# Side-chain changes in a nanobody against a bacterial phage-related protein

The target, a bacterial phage-related protein or possibly one domain of it: MNAKIDEELMALPEDMRARFSRIAFLIEEMSLERIREPHVKHLYGSLWEIRMTSRTGIGRALYVVTAEKNVVVVRAFVKKTRKTPRHEIGLALERAKEVLR

The starting nanobody: QVQLVESGGGLVQAGGSLRLSCAASRRTSSIARMAWFRQAPGKEREFVAKIRLVGGLTTYGDSVKGRFTISRDKGKNTVYLQMDSLKPEDTAVYYCAAGGPTFIRRYPSAFAYWGQGTQVTVSS

Structure prediction before any mutation:
């Protein structure tokens, strides 16, 4: 699973990958309670999203926080609308079960 | 798989400098972060420094901030740790670690690949 998600993140356009890197850096450096919009947003259940919007598109990385306080991406994609599609949430929640075990 | 090889460790007097290197022996597109950890005898592994390869963003542990500098070799998955103003308390085995973009935190569990370590000994 981790290799597949790594590939999804690395397949994002270069500008979105740069934004992801900066937001991931902020997450690493700040307490999770201090990270707010517009960088991250609670999405559904245990899922949060990193928002990588650029002039060329809307990128999202969906993540969960483990008991050990690791922040783990479970899905990354480019979307065509403002709302995260329901099927992306479903896939991310399925993957999250393996991570949160 | 990725194999990490550290070099540059050794014996140095307090106040001196050393430069550590860590190279990935095999490239993978999934390496997004590289870091240094250290472990002194009888102590837990301690975070030293990290760099995100996209953007070159760096983070340092409090005990080394201002004395150590992490940098990277553009075009390769190689990082360096320049250690200045060394103290006997810096004596430890230094480990290189690497991880993909999926895990975001700097805890050891967030890194998939580890080197064998290189000894740094700082004499008074």
């Amino acid at each position: 699973m981790n290799a597949k998600i790594d590939e999804e993140l690395m397949a994002l356009p270069e500008d979105m990958r740069a934004r992801f890197s900066r937001i991931a850096f902020l997450i690493e450096e700040m307490s999770l309670e201090r990270i707010r919009e517009p960088h991250v947003k609670h999405l559904y259940g245990s899922l949060w999203e990193i928002r990588m919007t650029s002039r060329t598109g809307i990128g999202r990385a969906l993540y969960v926080v483990t008991a050990e306080k690791n922040v783990v991406v479970v899905r990354a994609f480019v979307k065509k609308t403002r709302k995260t599609p329901r099927h992306e949430i479903g896939l991310a929640l399925e993957r999250a079960k393996e991570v949160l075990r | 798989q990725v194999q990490l090889v550290e070099s540059g460790g050794g014996l140095v007097q307090a106040g001196g400098s050393l430069r550590l290197s860590c190279a990935a022996s095999r490239r993978t597109s999934s390496i997004a972060r590289m870091a240094w950890f250290r472990q002194a005898p009888g102590k837990e592994r301690e975070f030293v420094a990290k760099i995100r390869l996209v953007g070159g963003l760096t983070t340092y542990g409090d005990s080394v901030k201002g004395r150590f500098t992490i940098s990277r070799d553009k075009g390769k998955n190689t990082v360096y740790l320049q250690m200045d103003s060394l103290k006997p308390e810096d004596t430890a085995v230094y480990y290189c670690a690497a991880g993909g973009p999926t895990f975001i935190r700097r805890y050891p569990s967030a890194f998939a690949y580890w080197g064998q370590g290189t000894q740094v000994t700082v004499s008074s």

The site took in the target's N-terminus, helical stretches at Ile5–Met10 and Arg17–Glu29, and a strand at Asn70–Val73. Numbering is sequential along each chain, not by an antibody scheme. Each mutant was built on and compared with the best design so far, called the template. All structures and binding effects here were computed, not measured, and may be mistaken.

## Mutant 1: Arg52Met, Thr59Tyr, Arg105Tyr, Ala110Tyr

In the binder's CDR2, Arg52 formed a salt bridge with target Glu28, and Thr59 hydrogen-bonded to target Glu29. In CDR3, Arg105 lay against the target's Leu32, Asn70 and Val71, while Ala110 grazed its Asn70.

The set was predicted to be strongly unfavorable for binding. No reliable complex emerged. Losing the salt bridge while adding bulky rings may explain it, but no change was isolated.

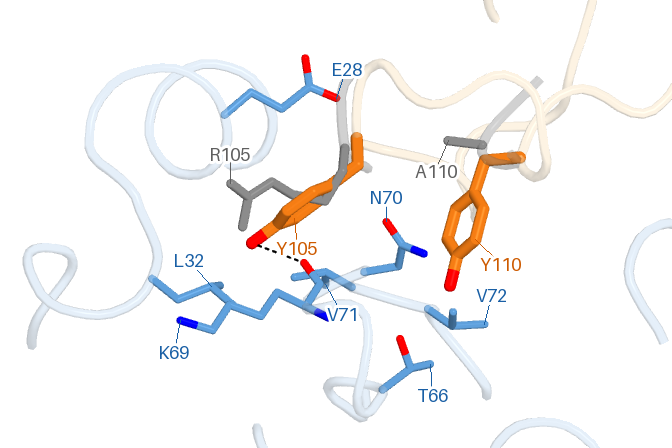
Arg105Tyr and Ala110Tyr near target Leu32, Asn70 and Val71, with old side chains gray, new ones orange and target residues blue. Throughout, dashed lines are the polar contacts of just the one model drawn; the description keeps to bonds found in a majority of the models.

## Mutant 2: Phe103Leu, Arg106Tyr, Tyr107Phe, Ala110Met

All of these sat in CDR3. Phe103 touched target Asn2 and Val72, Arg106 paired with target Glu29, and Tyr107 and, more faintly, Ala110 met target Asn70.

Our model estimated that the changes greatly diminished binding. It could not place the binder with confidence, so the loss of a charge beside an acidic helix was only one possible cause.

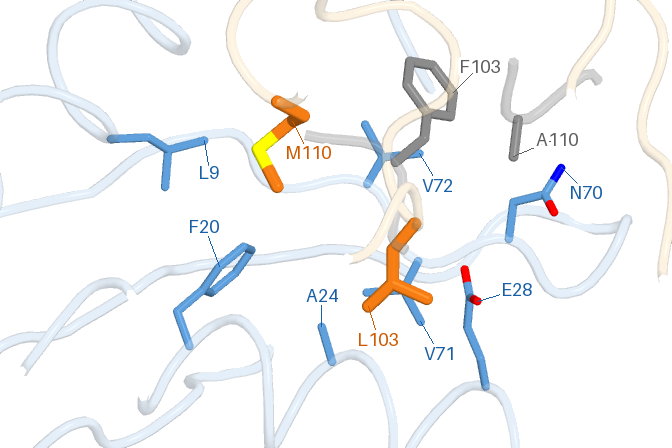
Phe103Leu and Ala110Met with target Asn70, Val71 and Val72.

## Mutant 3: Ser29Phe

Binder Ser29, in CDR1, only brushed target Met10.

This variant's affinity probably stayed level with the template's, and it was not kept. The ring found no lasting contact, suggesting that the position lay outside the working interface.

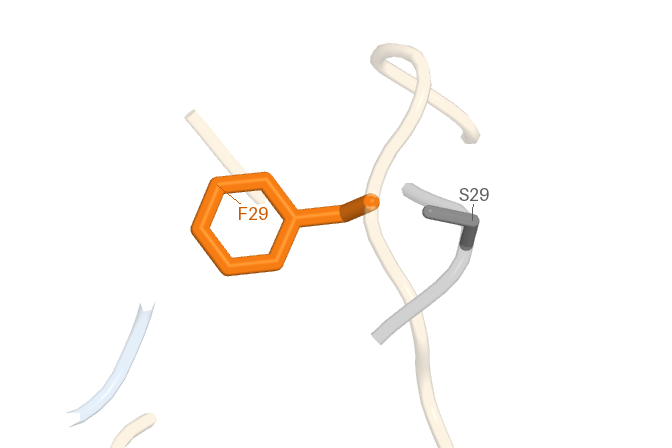
Ser29Phe, with no target residue close enough to draw.

## Mutant 4: Ser30Arg, Thr59Asn, Gly100Ala, Phe103Met

Binder Ser30 rested against target Asp6, which Gly100 also skimmed. Thr59 bonded to target Glu29, and Phe103 touched target Asn2 and Val72.

The interface was plausibly less stable afterward. Asn59 kept the hydrogen bond and Met103 still reached target Val72, but Arg30 and Ala100 hardly met target Asp6. Binder Val54 lost its packing against target Ala18 and Ser21, and Thr102 lost a backbone hydrogen bond to target Asp6, so the cost may have been indirect.

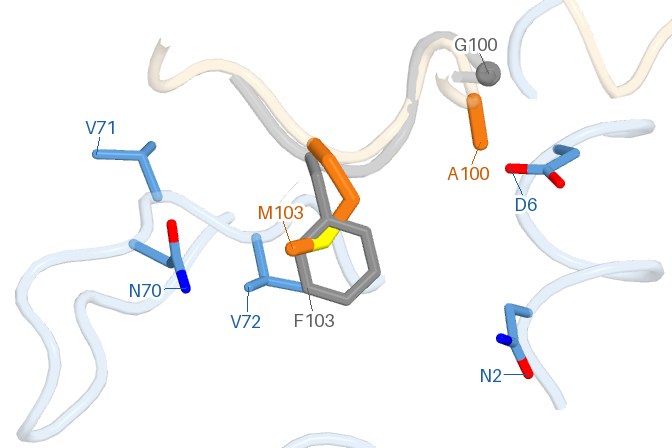
Phe103Met and Gly100Ala with target Asn2, Asp6, Asn70 and Val72.

## Mutant 5: Ser30Lys, Pro101Tyr, Phe103Asn, Ala110Asn

Binder Pro101 nestled against the target's Asp6, Leu9 and Met10. Ser30 touched target Asp6, Phe103 lay on target Asn2 and Val72, and Ala110 grazed target Asn70.

My guess is that these changes left binding about unchanged, and the template stood. Tyr101 reached target Phe20, Lys30 met target Met10, and Asn110 hydrogen-bonded to target Asn70, while Asn103 made little contact. Gains and losses may have cancelled.

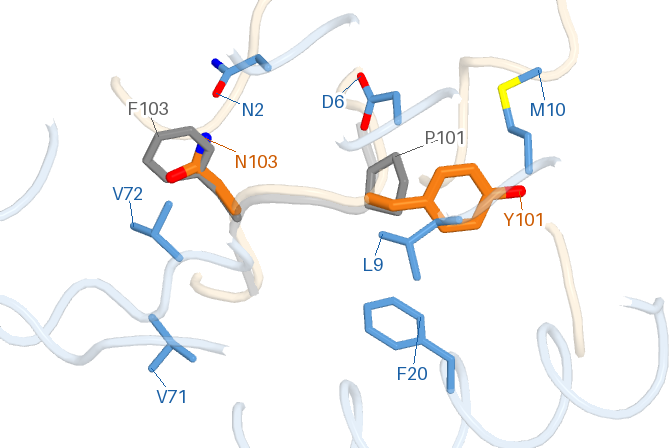
Pro101Tyr and Phe103Asn with target Leu9, Met10, Phe20 and Val72.

## Mutant 6: Thr102Lys

Binder Thr102, in CDR3, touched target Ile5, hydrogen-bonded to target Asp6 and paired backbone to backbone with target Val73.

Thr102Lys was predicted to be favorable for binding, and the mutant became the template. Lysine kept the backbone pairing while adding a salt bridge to target Asp6 and a hydrogen bond to the backbone of target Asn2. It likely suited this spot because its long chain could lie along the helix and end in a charge complementing the aspartate.

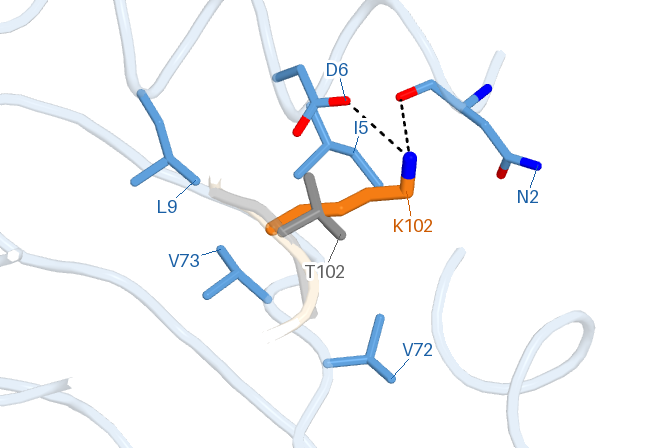
Thr102Lys with target Asn2, Ile5, Asp6 and Val73.

## Mutant 7: Arg52Ala, Gly100Leu, Lys102Ser, Tyr107Ser

Binder Arg52 and Lys102 formed salt bridges with target Glu28 and Asp6, respectively. Gly100 skimmed that aspartate, and Tyr107 leaned on target Asn70.

Our model estimated that the combination diminished binding. Leu100 and Ser102 contacted target Asp6, Ser107 hydrogen-bonded to target Asn70, and binder Arg33 picked up target Glu28. These gains apparently could not replace the salt bridges given up at 52 and 102.

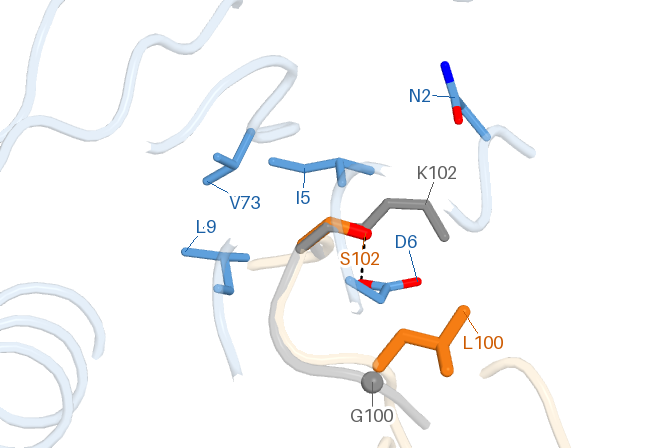
Lys102Ser and Gly100Leu with target Ile5, Asp6 and Val73.

## Mutant 8: Arg52Gly, Leu57Tyr, Phe103Leu, Arg105Glu

In the binder, Arg52 paired with target Glu28, Leu57 touched target Phe25, Phe103 met target Val72, and Arg105 lay along target Asn70 and Val71.

The variant's affinity probably sank far below the template's, and no dependable binding geometry was found. Removing arginines and adding an acid may have been a poor match for the target's glutamates.

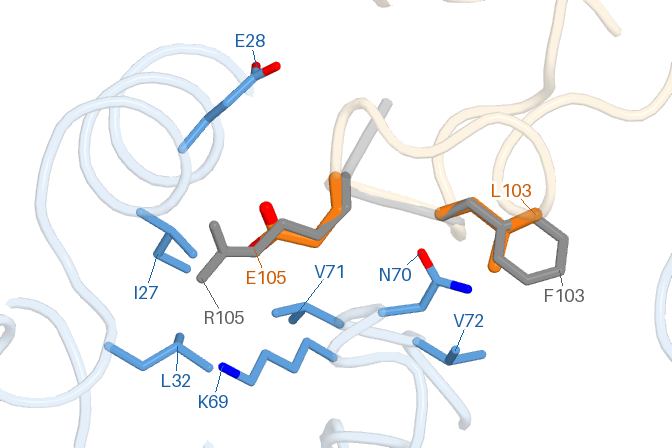
Arg105Glu and Phe103Leu with target Glu28, Asn70, Val71 and Val72.

## Mutant 9: Ala32Val

Binder Ala32, in CDR1, made only glancing contact with target Met10.

The interface after Ala32Val was plausibly much less stable. Valine actually sat more closely against the methionine, so the contacts did not explain the result. Its branched side chain may have disturbed the binder's own loops.

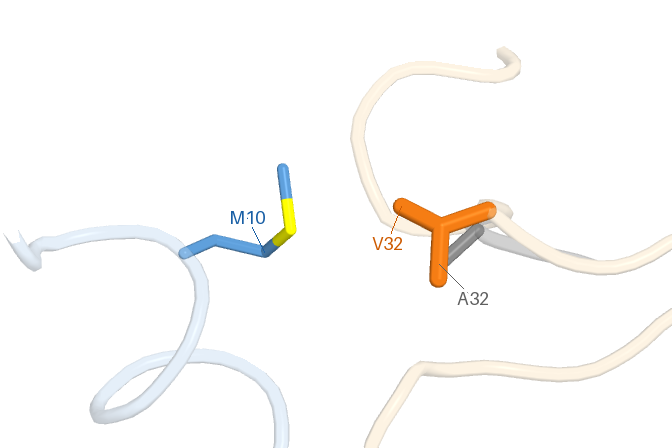
Ala32Val beside target Met10.

## Mutant 10: Arg106Tyr

Binder Arg106 now formed salt bridges with both Glu28 and Glu29 of the target.

My guess is that Arg106Tyr weakened binding severely. The model gave no trustworthy complex. A rigid, neutral ring was presumably a poor substitute for a flexible cation beside this acidic patch.

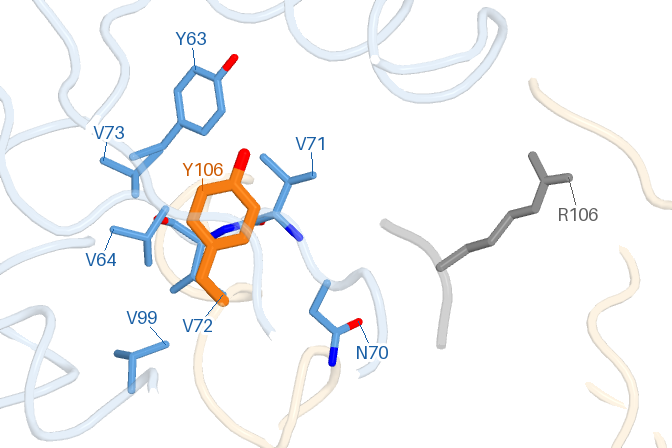
Arg106Tyr, laid onto the template's pose, with target Asn70, Val71, Val72 and Val73.

## Mutant 11: Ile104Leu

Binder Ile104 tucked between the target's helix (Ala24, Ile27) and strand (Val71), and its backbone paired with that valine.

Ile104Leu was predicted to be highly unfavorable for binding, leaving the binder's placement uncertain. Leucine is similarly sized and hydrophobic, which pointed to shape. Isoleucine branches closer to the backbone, and that may both fit this groove and favor an extended conformation.

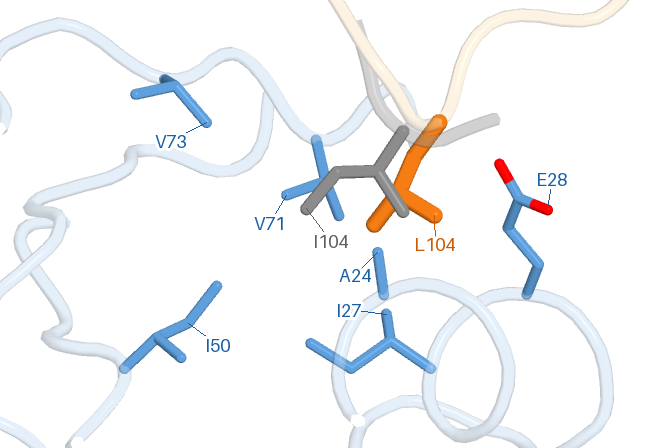
Ile104Leu with target Ala24, Ile27, Ile50 and Val71.

## Mutant 12: Gly100Phe, Phe103Arg, Ile104Val, Arg105Lys

Binder Gly100 skimmed target Asp6. Phe103, Ile104 and Arg105 ran along the target's Asn70–Val72, with Ile104 also reaching its Ala24 and Ile27.

Our model estimated that this set sharply diminished binding, and it settled on no convincing complex. Valine may have underfilled the groove, though the other changes could also have been responsible.

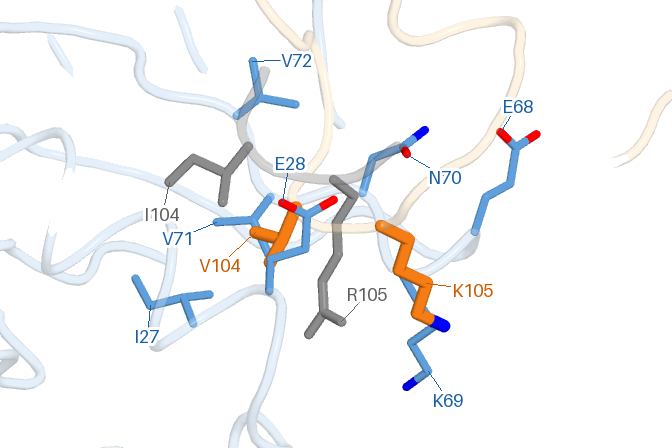
Ile104Val and Arg105Lys, laid onto the template's pose, with target Ile27, Glu28, Asn70 and Val71.

## Mutant 13: Arg105Glu

Binder Arg105 rested on target Asn70 and Val71 without forming a salt bridge.

The Arg105Glu variant's affinity probably fell well below the template's. With no reliable structure to inspect, repulsion from nearby target Glu28 was a reasonable but unconfirmed explanation.

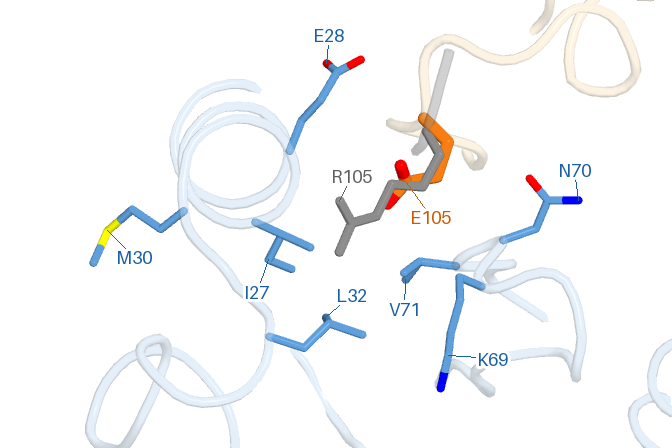
Arg105Glu, laid onto the template's pose, with target Glu28, Lys69, Asn70 and Val71.

## Mutant 14: Arg105Gly

The same binder arginine, lying against target Asn70 and Val71, now lost its side chain altogether.

The interface after Arg105Gly was plausibly more stable, and this became the template. The backbone of Gly105 hydrogen-bonded to target Glu28, binder Ile104 regained contact with that glutamate, and Ser109 bonded to target Asn70, although Arg106 let go of target Glu29. Glycine probably let the loop settle better. Since positive charge proved dispensable here, Arg105Glu had more likely suffered from the acid it added.

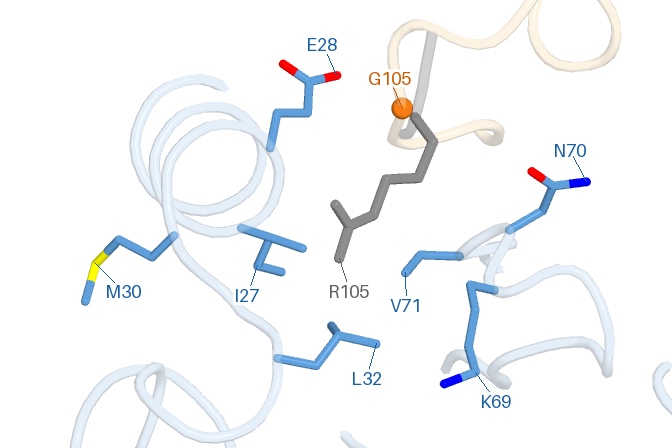
Arg105Gly with target Glu28, Asn70 and Val71.

## Mutant 15: Leu57Tyr, Gly100Leu, Phe103Val, Tyr107Ser

Binder Leu57, in CDR2, touched target Phe25, and Phe103 lay on target Met1 and Val72. Gly100 and Tyr107 only grazed the target, at Asp6 and at Lys69 and Asn70, respectively.

My guess is that these changes strengthened binding, and all were carried into the new template. Tyr57 spread across the target's Ser21, Arg22 and Phe25, while the other new side chains made slight contact. Binder Arg33 gained a salt bridge to target Glu28 as Gly105 lost its hydrogen bond there. Broader coverage of the helix was an attractive explanation, but the tyrosine was not tested alone.

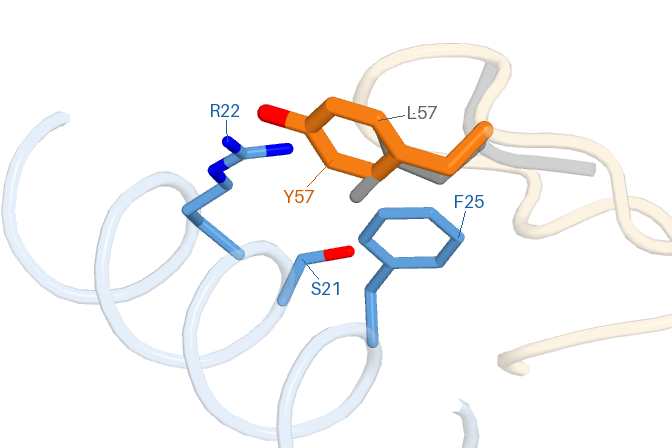
Leu57Tyr with target Ser21, Arg22 and Phe25.

## Mutant 16: Tyr57Phe

Binder Tyr57 covered target Ser21, Arg22 and Phe25.

Tyr57Phe was predicted to be roughly neutral for binding, so tyrosine stayed. Phenylalanine touched the same residues, suggesting that the hydroxyl added little to the ring's contribution.

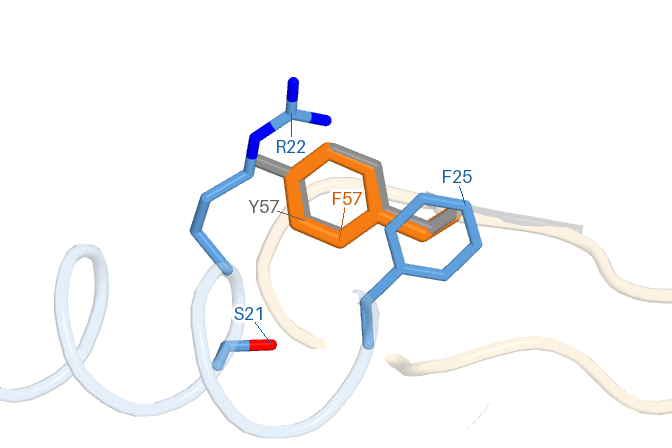
Tyr57Phe with target Ser21, Arg22 and Phe25.

## Mutant 17: Lys50Thr, Arg52His, Tyr57Trp, Thr59Lys

In CDR2, Lys50 and Arg52 both formed salt bridges with target Glu28. Tyr57 covered target Ser21, Arg22 and Phe25, and Thr59 bonded to target Glu29.

Our model estimated that the changes diminished binding. Trp57 kept the ring contacts and Lys59 paired with target Glu29, but Thr50 scarcely reached target Glu28, and His52 offered it a hydrogen bond without a salt bridge. Binder Val54 also lost part of its hold. The new charge pair seemingly could not offset these losses.

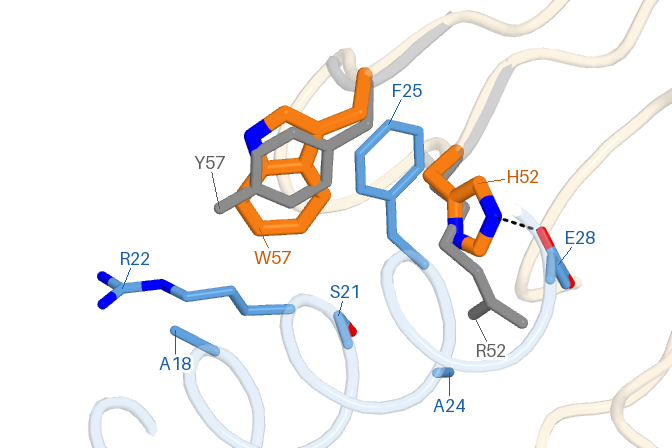
Arg52His and Tyr57Trp with target Ser21, Arg22, Phe25 and Glu28.

## Mutant 18: Val54Pro, Thr59Asp, Ser107Glu, Ser109Tyr

Binder Val54 sat against target Ala18 and Ser21, with a backbone hydrogen bond to the serine. Thr59 bonded to target Glu29, and Ser109 to target Asn70, which Ser107 brushed.

This variant's affinity probably dropped far below the template's. Pro54 lost target Ala18, Glu107 found no steady partner, and Tyr109 touched target Asn70 without the hydrogen bond. Asp59 put a negative charge beside target Glu29, a likely contributor to the loss.

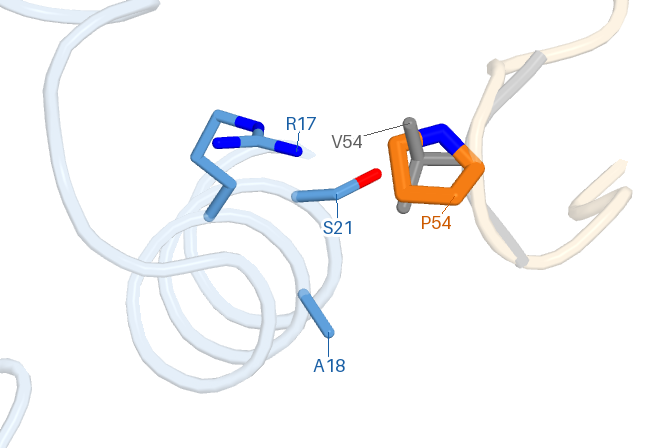
Val54Pro with target Arg17, Ala18 and Ser21.

## Mutant 19: Arg52Asn, Tyr57Glu, Lys102Ile, Gly105Asn

Binder Arg52 and Lys102 paired with target Glu28 and Asp6, respectively. Tyr57 covered target Ser21, Arg22 and Phe25, while Gly105 lightly touched target Glu28 and Asn70.

The resulting interface was plausibly far less stable. Asn52 and Ile102 gave up their salt bridges, and Glu57 retained only target Phe25. Asn105 bonded to the target's Glu68–Asn70 stretch, and binder Lys50 and Arg106 paired with target Glu29, but that apparently fell well short of compensating.

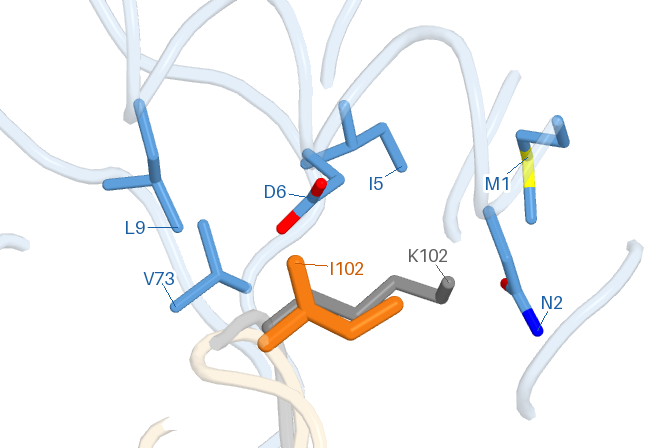
Lys102Ile with target Asn2, Ile5, Asp6 and Val73.

## What this target wants from a binder

The best design was mutant 15, carrying Leu57Tyr, Gly100Leu, Thr102Lys, Phe103Val, Arg105Gly and Tyr107Ser. It had a confidently modelled interface and was predicted to bind far better than the starting nanobody.

Its sequence: QVQLVESGGGLVQAGGSLRLSCAASRRTSSIARMAWFRQAPGKEREFVAKIRLVGGYTTYGDSVKGRFTISRDKGKNTVYLQMDSLKPEDTAVYYCAAGLPKVIGRSPSAFAYWGQGTQVTVSS

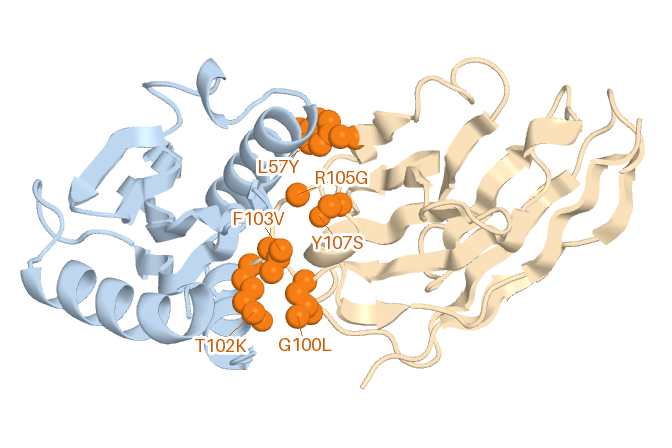
The final complex, with the target pale blue, the binder pale orange and side chains that differ from the start shown as orange spheres.

The predictions favored a CDR3 whose backbone paired with the target's Val73 and Val71 through binder positions 102 and 104. They preferred lysine at 102, facing target Asp6, isoleucine in the hydrophobic groove at 104, glycine at 105 and arginine at 106. Each of these preferences rested on a single-change comparison.

Along the target's Arg17–Glu29 helix, they favored binder Arg33, Lys50 and Arg52 around target Glu28, Val54 against target Ala18 and Ser21, and Thr59 bonding to target Glu29. Tyrosine or phenylalanine served about equally at binder position 57, over target Phe25. Apart from that last comparison, this evidence came from modelled contacts and combined changes, and was less certain.

The predictions argued against acids near the target's Glu28 and Glu29, removing the cations that engaged its Asp6 and Glu28, and even the mild-looking binder changes Ile104Leu and Ala32Val.